# Tuning a nanobody against a putative aldolase

Target, a putative 4-hydroxy-4-methyl-2-oxoglutarate aldolase: MSDALDPSVLDALKKYDAPTLSNAIELFDVRPRDEGYMSHDIRCQFPDLGVMVGYAATATMRARGASEGYSPDALAAHVQAVPGPRIVVVQDLDERPAHGALWGEVMATTFTALGCLGTVTDGSVRDLDEAHAIGFRFFAPAVTVSHGYARVEGVGEPVRVGGITVRPGDLLHADKHGVLLIPHEIAAELPAAADRIIAAEQELIGWIRSPEFDPEQLPERRATMKAAFTQASERSR

Starting nanobody: QVQLQESGGGLVQPGGSLRLSCAASGTLDSIDLLGWYRQAPGKERELVASIEKGRGPYYAESVEGRFTISRDNVKNTLYLQMNSLKPEDTAMYYCRDVDRNSWGQGTQVTVSS

Structure prediction before any mutation:
């Protein structure tokens, strides 16, 4: 599992929204621009709780089919082996996912006590008011009345959620826009790149809003903004 | 639906080697996460190794350094090269398309003197 980053790096990443960090990552050319973020159906259920940044603990689950029920012991052990702060990423293996809720008040309370910020799942969740009051984030496509036969099946292996692969220890950023995988190798450089992107965008936006705005100058002004983005990534040696 | 068929299992002495193959009926290149899993008698099925696009392979700690996962998109086949085999590696080995949660039928590996 990759070594944990300096906590100040995670604190700095929390100051930016997911779209800004996504733009910053593109400047480093470490992955295709259409990779590394989860699909739109992995929705933030508590937008007002703001950004979470943390290391992935991973599991798989099912909720359909009669079974002895849920046992979180292996998941709790795995979570404690992942560097904190943690985000629990759960793949729903049912043929039609999101049939039963693994996550409710008891699970949210338990995993908050284990240093988890929230969960990201293609399954479903319940007990929205209770989890929100705790501050435990839910990212899920669905809210479902019942847990059914919800059970954890696999722990600590790569999972597929929202069209991306998440390994144990991967660094995630999540807010009201969705979930973004932060490459470890550039994470410390992203805040400075993000600041330069924001500054360049604000300069362009300021001109657009000014009396001096002239649509015929847009191509030149946009090119100037984009050049500032490139300088931001090159200065992050 | 992608159908998967494992082969290459067998009986081998400790310290020996085997290469497992997993033939796919569909295009293997369209699958983002593929894996080998194993299940010993009386135990839960566990991940052995996985391979995904854009990153190096992922291995369970118990097999790292001894096993190598690879894929051949031309032959449409996933492989598991198993070296330095131990009695603890005795299990039914399955390949899995994690994207679709599809499993092969399995191939038995038995490591005994």
């Amino acid at each position: 599992m990759s070594d944990a980053l300096d906590p100040s790096v995670l604190d700095a990443l929390k100051k930016y929204d997911a779209p800004t960090l996504s733009n910053a990552i593109e400047l480093f050319d470490v992955r295709p621009r259409d990779e590394g973020y989860m699909s739109h159906d992995i929705r933030c259920q508590f937008p007002d709780l703001g950004v979470m940044v943390g290391y992935a603990a991973t599991a798989t689950m099912r909720a359909r089919g009669a079974s002895e029920g849920y046992s979180p012991d292996a998941l709790a052990a795995h979570v404690q082996a992942v560097p904190g702060p943690r985000i629990v990423v759960v793949q729903d293996l049912d043929e039609r996912p999101a049939h039963g809720a693994l996550w409710g008040e008891v699970m949210a309370t338990t995993f908050t006590a284990l240093g988890c910020l929230g969960t990201v799942t293609d399954g479903s969740v319940r007990d929205l008011d209770e989890a929100h009051a705790i501050g435990f984030r839910f990212f899920a496509p669905a809210v479902t009345v019942s847990h059914g036969y919800a059970r954890v099946e696999g722990v600590g292996e790569p999972v597929r959620v929202g069209g991306i692969t998440v390994r144990p220890g991967d660094l995630l950023h999540a807010d009201k826009h969705g979930v973004l995988l932060i490459p470890h190798e550039i994470a410390a450089e992203l805040p400075a790149a993000a600041d330069r992107i924001i500054a360049a965008e604000q300069e362009l936006i300021g001109w657009i809003r000014s009396p001096e705005f002239d649509p015929e100058q847009l191509p030149e002004r946009r090119a100037t903004m984009k050049a500032a983005f490139t300088q931001a990534s090159e200065r992050s040696r | 639906q992608v159908q998967l068929q494992e082969s290459g299992g067998g009986l081998v002495q400790p310290g020996g080697s085997l290469r497992l193959s997993c033939a796919a009926s569909g295009t293997l290149d369209s699958i983002d996460l593929l894996g080998w899993y194993r299940q010993a008698p009386g135990k839960e099925r566990e991940l052995v190794a996985s391979i995904e696009k854009g990153r190096g392979p992922y291995y369970a700690e118990s097999v790292e350094g001894r096993f190598t996962i690879s894929r051949d998109n031309v032959k449409n086949t996933l492989y598991l090269q198993m070296n330095s085999l131990k009695p603890e590696d005795t299990a039914m080995y399955y390949c899995r398309d994690v994207d679709r949660n599809s499993w092969g039928q399995g191939t038995q590996v038995t490591v005994s003197s």

Residues are numbered sequentially along each chain, without an antibody numbering scheme. All structures and outcomes here are model predictions, untested by experiment.

The site centered on the target's strands and loops from Gly156 to Asp170. Binder Asp32 and Asp99 formed salt bridges with target Arg160, while binder Glu52, Arg55 and Arg96 paired with target Arg167, Asp170 and Glu157, respectively. Binder Leu33 and Tyr58 packed around target Pro158. Every swap below was made in the binder.

## Asp32→Val and Arg55→Trp

The predicted effect of Asp32→Val and Arg55→Trp on binding was severely detrimental. Asp32 in CDR1 had paired with target Arg160, and Arg55 in CDR2 with target Asp170. Neither uncharged replacement could form a salt bridge, and no reliable bound structure emerged.

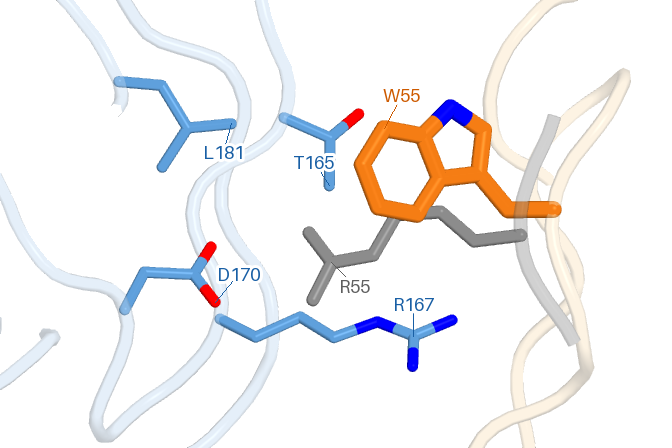
Arg55→Trp overlaid on the earlier pose near target Thr165, Arg167 and Asp170, with the old side chain gray, the new one orange and target residues blue. These views use one predicted model apiece and draw its polar contacts as dashes; the discussion ignores those that don't recur across predictions.

## Tyr58→Trp and Asp99→Leu

With Tyr58→Trp and Asp99→Leu, predicted association was strongly disfavored relative to the starting design. Tyr58 in CDR2 had rested against target Pro158, Arg167 and Pro168, while Asp99 in CDR3 paired with target Arg160. The binding mode became uncertain, perhaps because tryptophan was too bulky or leucine lacked the charge.

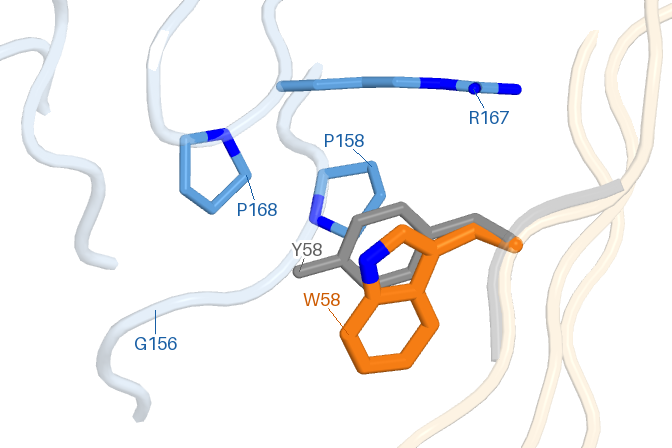
Tyr58→Trp overlaid on the earlier pose near target Pro158, Arg167 and Pro168.

## Glu52→Asp and Val98→Phe

Swapping in Glu52→Asp and Val98→Phe left predicted binding about the same. The shorter acid in CDR2 traded a salt bridge with target Arg167 for one with Arg160, and hydrogen-bonded to target Thr165. Phe98 in CDR3, like valine, only grazed the target. Gains and losses elsewhere may have balanced, and the starting design stayed.

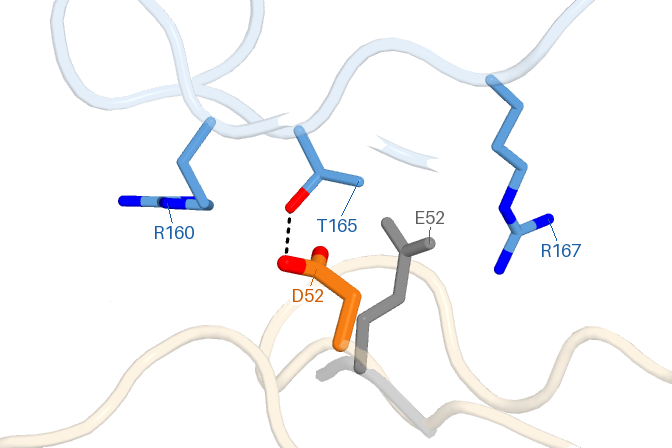
Glu52→Asp beside target Arg160, Thr165 and Arg167.

## Arg55→Gly and Pro57→Arg

Under Arg55→Gly and Pro57→Arg, the predicted interface became much weaker. Glycine removed the side chain that had reached target Asp170. Pro57 in CDR2 had only brushed target Arg167, and arginine there risked charge repulsion. The variant could not be placed with confidence.

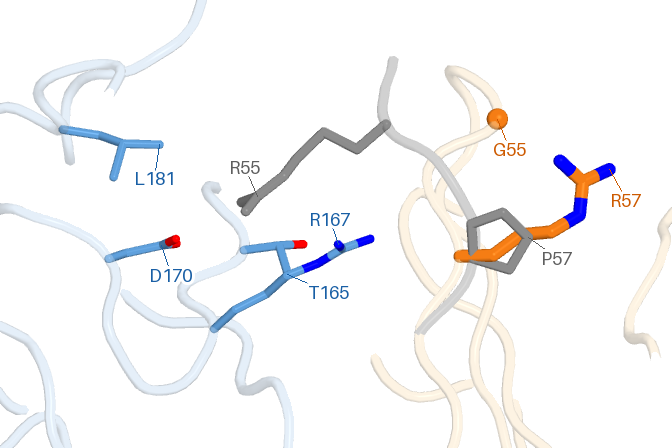
Arg55→Gly and Pro57→Arg overlaid on the earlier pose near target Arg167 and Asp170.

## Arg55→Ala and Tyr58→Val

What Arg55→Ala and Tyr58→Val did to predicted binding was weaken it greatly. Both original residues had packed against target Arg167. The smaller replacements offered neither a charge for target Asp170 nor a ring for the target's prolines, which may explain why no dependable complex appeared.

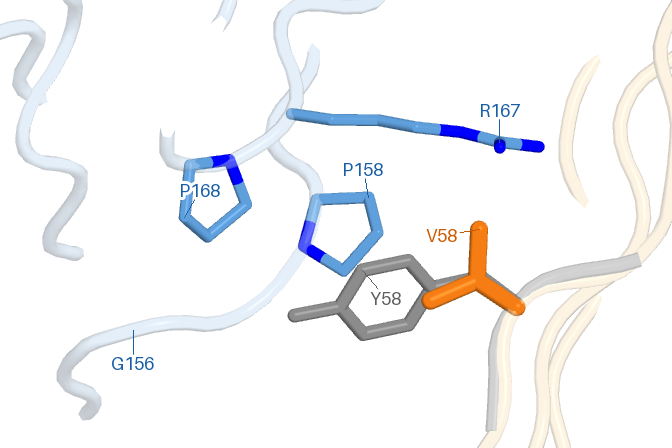
Tyr58→Val overlaid on the earlier pose near target Pro158, Arg167 and Pro168.

## Asp32→Glu and Leu33→Phe

For Asp32→Glu and Leu33→Phe, the model indicated badly impaired binding. Leu33 in CDR1 had nestled against target Pro158, Arg160 and Thr165. Glutamate preserved the charge at binder position 32, but both side chains grew, so crowding was a plausible cause. The new contacts could not be established.

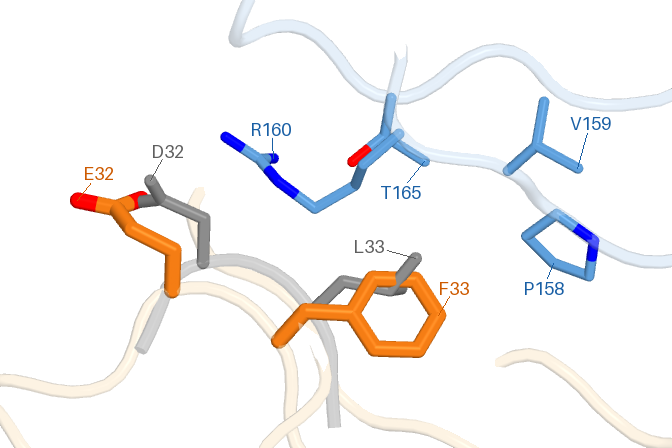
Asp32→Glu and Leu33→Phe beside target Pro158, Val159, Arg160 and Thr165.

## Leu33→Asp and Gly56→Thr

The computed effect of Leu33→Asp and Gly56→Thr was strongly unfavorable. Aspartate put a charge where leucine had supplied nonpolar packing. Threonine may have restricted CDR2 where Gly56 had made a backbone hydrogen bond to target Arg167. No trustworthy structure was available to check either idea.

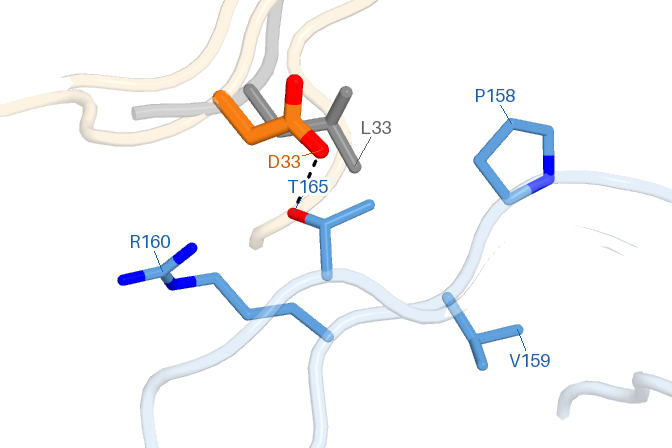
Leu33→Asp beside target Pro158, Val159, Arg160 and Thr165.

## Asp32→Asn and Gly54→Thr

For the binder carrying Asp32→Asn and Gly54→Thr, predicted association was favored over the starting design. Asn32 still packed against target Arg160 but lost the salt bridge, and Thr54 in CDR2 made no consistent target contact. Binder Arg55 gained a hydrogen bond to target Thr165's backbone, while binder Tyr58 lost one to target Gly156's. These contacts did not clearly explain the gain. Both swaps were kept, making this the best design so far.

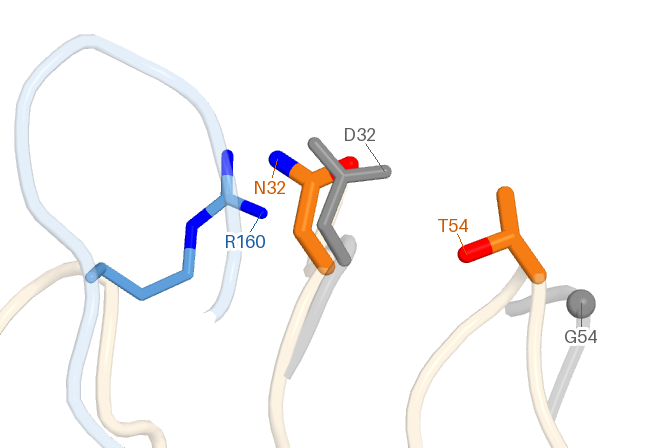
Asp32→Asn and Gly54→Thr, shown with target Arg160.

## Asn32→Tyr and Gly56→Ser

With Asn32→Tyr and Gly56→Ser swapped in, the nanobody ended up a weaker predicted binder than the best design so far. Tyr32 still lay against target Arg160, and Ser56 retained the backbone hydrogen bond to target Arg167. The contacts left the decline unexplained, though added bulk or lost flexibility could have mattered.

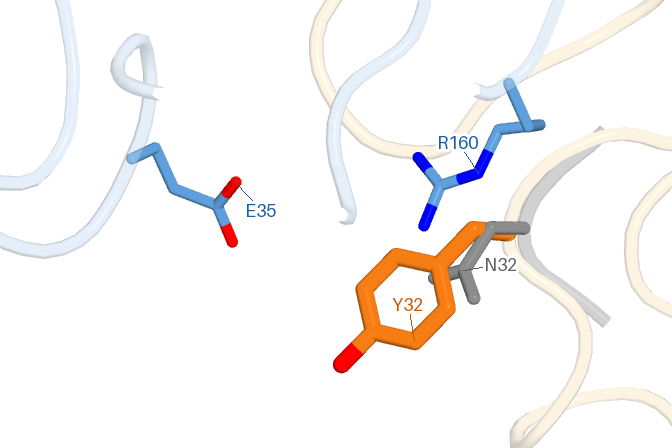
Asn32→Tyr beside target Glu35 and Arg160.

## Arg55→Pro and Arg96→Ile

Under Arg55→Pro and Arg96→Ile, the modelled interface became far weaker. The swaps removed the partners of target Asp170 and, in CDR3, of target Glu157. Proline also constrains the backbone, which may have distorted CDR2. No convincing binding mode was found.

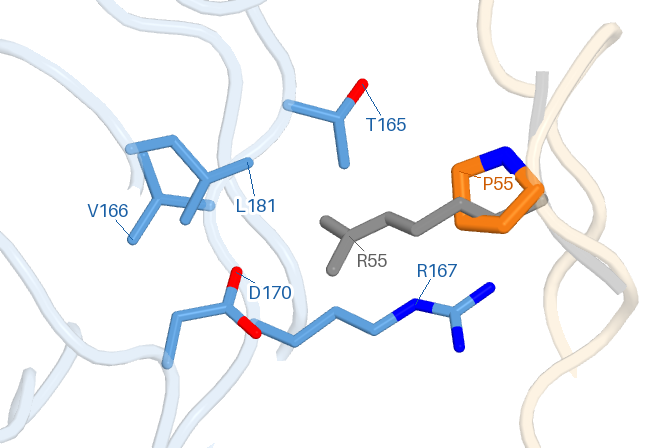
Arg55→Pro overlaid on the earlier pose near target Thr165, Arg167 and Asp170.

## Arg55→Trp and Val98→Pro

Arg55→Trp and Val98→Pro weakened predicted binding sharply, leaving the binder's placement unresolved. Val98 had only skimmed target Gln91 and Arg160, though proline could have reshaped CDR3. Arg55 had now been replaced by small, rigid and bulky residues, always with large losses. That suggested its charge and reach mattered, although another swap accompanied it each time.

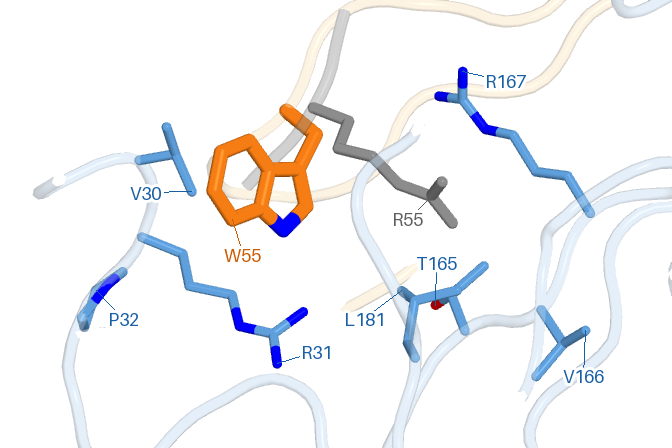
Arg55→Trp overlaid on the earlier pose near target Pro32, Thr165, Arg167 and Leu181.

## Asn32→Gly and Asn101→Asp

For Asn32→Gly and Asn101→Asp, the model indicated improved binding. Gly32 retained only light contact with the target. In CDR3, Asn101 had by then only grazed target Arg62 and Leu93, whereas Asp101 formed a salt bridge with the first and packed against the second.

Binder Val98 gained a backbone hydrogen bond to target Gln91, and binder Asp99 packed against target Arg160. Meanwhile, binder Tyr37 and Arg96 lost their polar contacts with target Glu157. A better-seated CDR3 may have outweighed those losses. Both swaps were carried forward in the new best design so far.

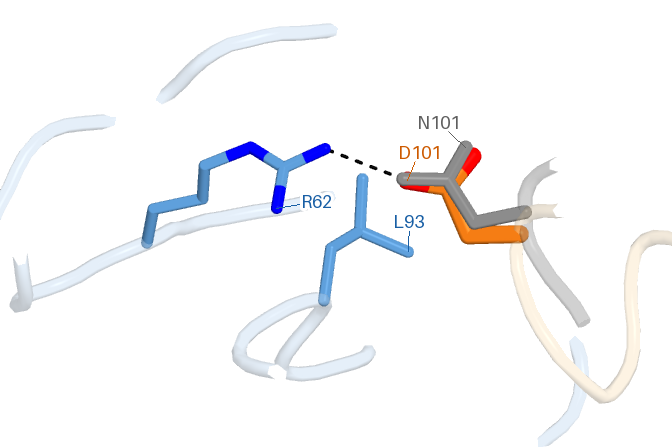
Asn101→Asp beside target Arg62 and Leu93.

## Ser50→Phe and Gly56→Asp

The predicted effect of Ser50→Phe and Gly56→Asp was highly detrimental. Ser50 in CDR2 had only brushed target Pro158, while phenylalanine packed against target Pro158, Thr165 and Arg167. However, binder Leu33 lost its packing on target Pro158, Val159 and Thr165, suggesting that the ring displaced it. Asp56 kept the backbone hydrogen bond to target Arg167 without adding a salt bridge.

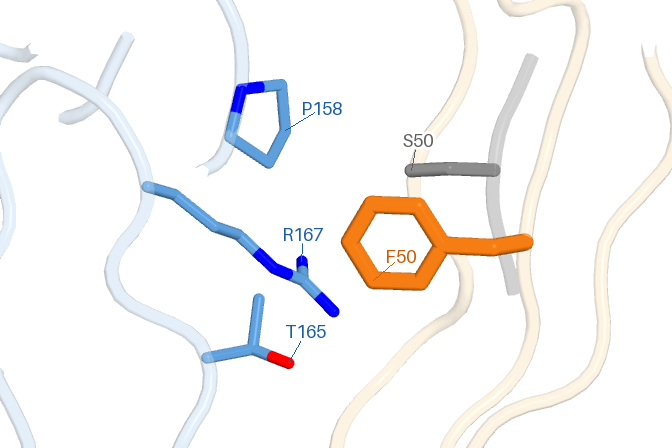
Ser50→Phe beside target Pro158, Thr165 and Arg167.

## Thr54→Pro and Pro57→Met

With Thr54→Pro and Pro57→Met, predicted association was heavily disfavored relative to the best design so far. In that design, Thr54 had settled against target Pro32 and Glu35, while Pro57 scarcely met the target. Relocating a proline may have changed the shape of CDR2, but the variant gave no reliable structure.

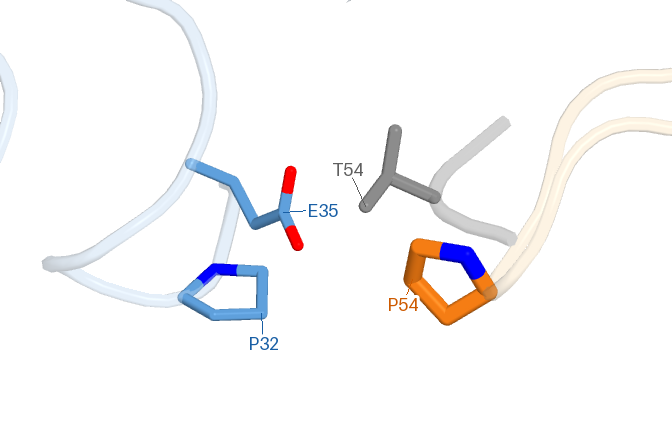
Thr54→Pro overlaid on the earlier pose near target Pro32 and Glu35.

## Thr54→Val and Asp101→Asn

Swapping in Thr54→Val and Asp101→Asn gave predicted binding much like that of the best design so far, which was retained. Valine, similar in shape to threonine, kept contact with target Glu35 but not Pro32. Asn101 still packed against target Leu93 but lost the salt bridge to target Arg62. That bridge therefore seemed dispensable, unless valine compensated.

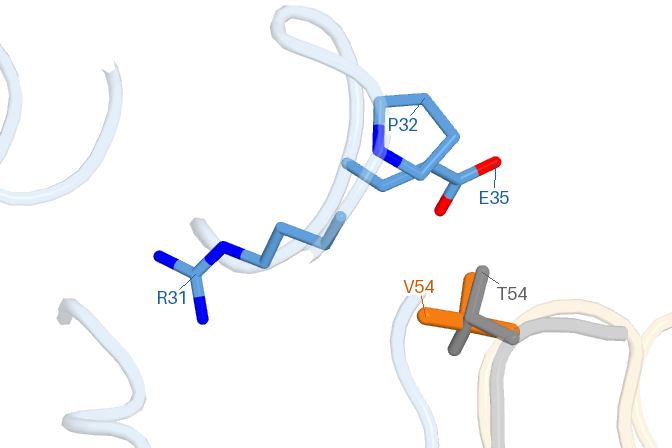
Thr54→Val beside target Arg31, Pro32 and Glu35.

## Ser50→Thr and Tyr58→Phe

Under Ser50→Thr and Tyr58→Phe, the predicted interface became neither appreciably stronger nor weaker. Thr50, like serine, only grazed target Pro158. Phe58 lost contact with target Met1 but kept the packing on Pro158, Arg167 and Pro168, suggesting that the ring mattered more than its hydroxyl. Binder Leu47 also slipped off target Pro158. Neither swap was kept.

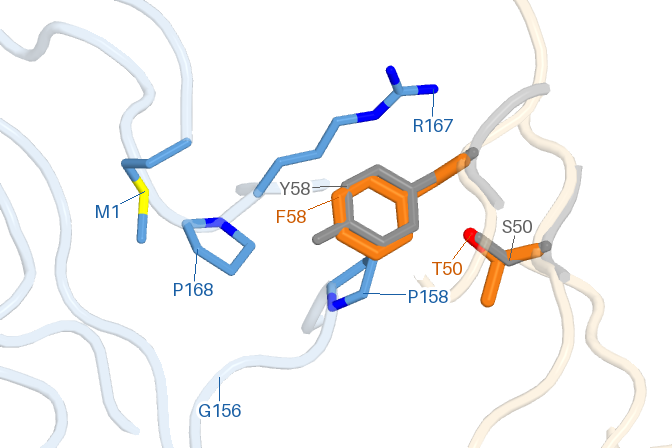
Ser50→Thr and Tyr58→Phe near target Met1, Pro158, Arg167 and Pro168.

## The final design

The best design overall: QVQLQESGGGLVQPGGSLRLSCAASGTLDSIGLLGWYRQAPGKERELVASIEKTRGPYYAESVEGRFTISRDNVKNTLYLQMNSLKPEDTAMYYCRDVDRDSWGQGTQVTVSS

It carried Asp32→Gly (by way of asparagine), Gly54→Thr and Asn101→Asp. Its predicted binding was far better than the starting nanobody's, and its interface was modelled with confidence.

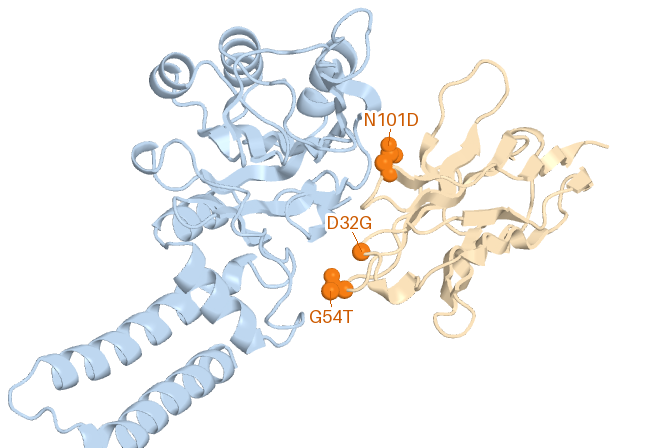
The final complex, with the target pale blue, the binder pale orange and side chains that differ from the start as orange spheres.

## What this target wants

Because swaps came in pairs, preferences at single positions remain inferences. The predictions favor a core of binder Leu33 against target residues 158–160 and Thr165, a tyrosine or phenylalanine at binder 58 against target Pro158 and Pro168, and binder Arg55 reaching target Asp170. Around it, they favor acids at binder 52 and 99 for target Arg167 and Arg160. Aspartate at binder 101 suits target Arg62, though asparagine appears acceptable.

They also favor glycine at binder 32 and 56, a small residue at 50, threonine or valine at 54, and the original Pro57. They argue against replacing binder Arg55, charging or enlarging Leu33, adding bulky rings at 32 or 50, and introducing prolines into CDR2 or CDR3.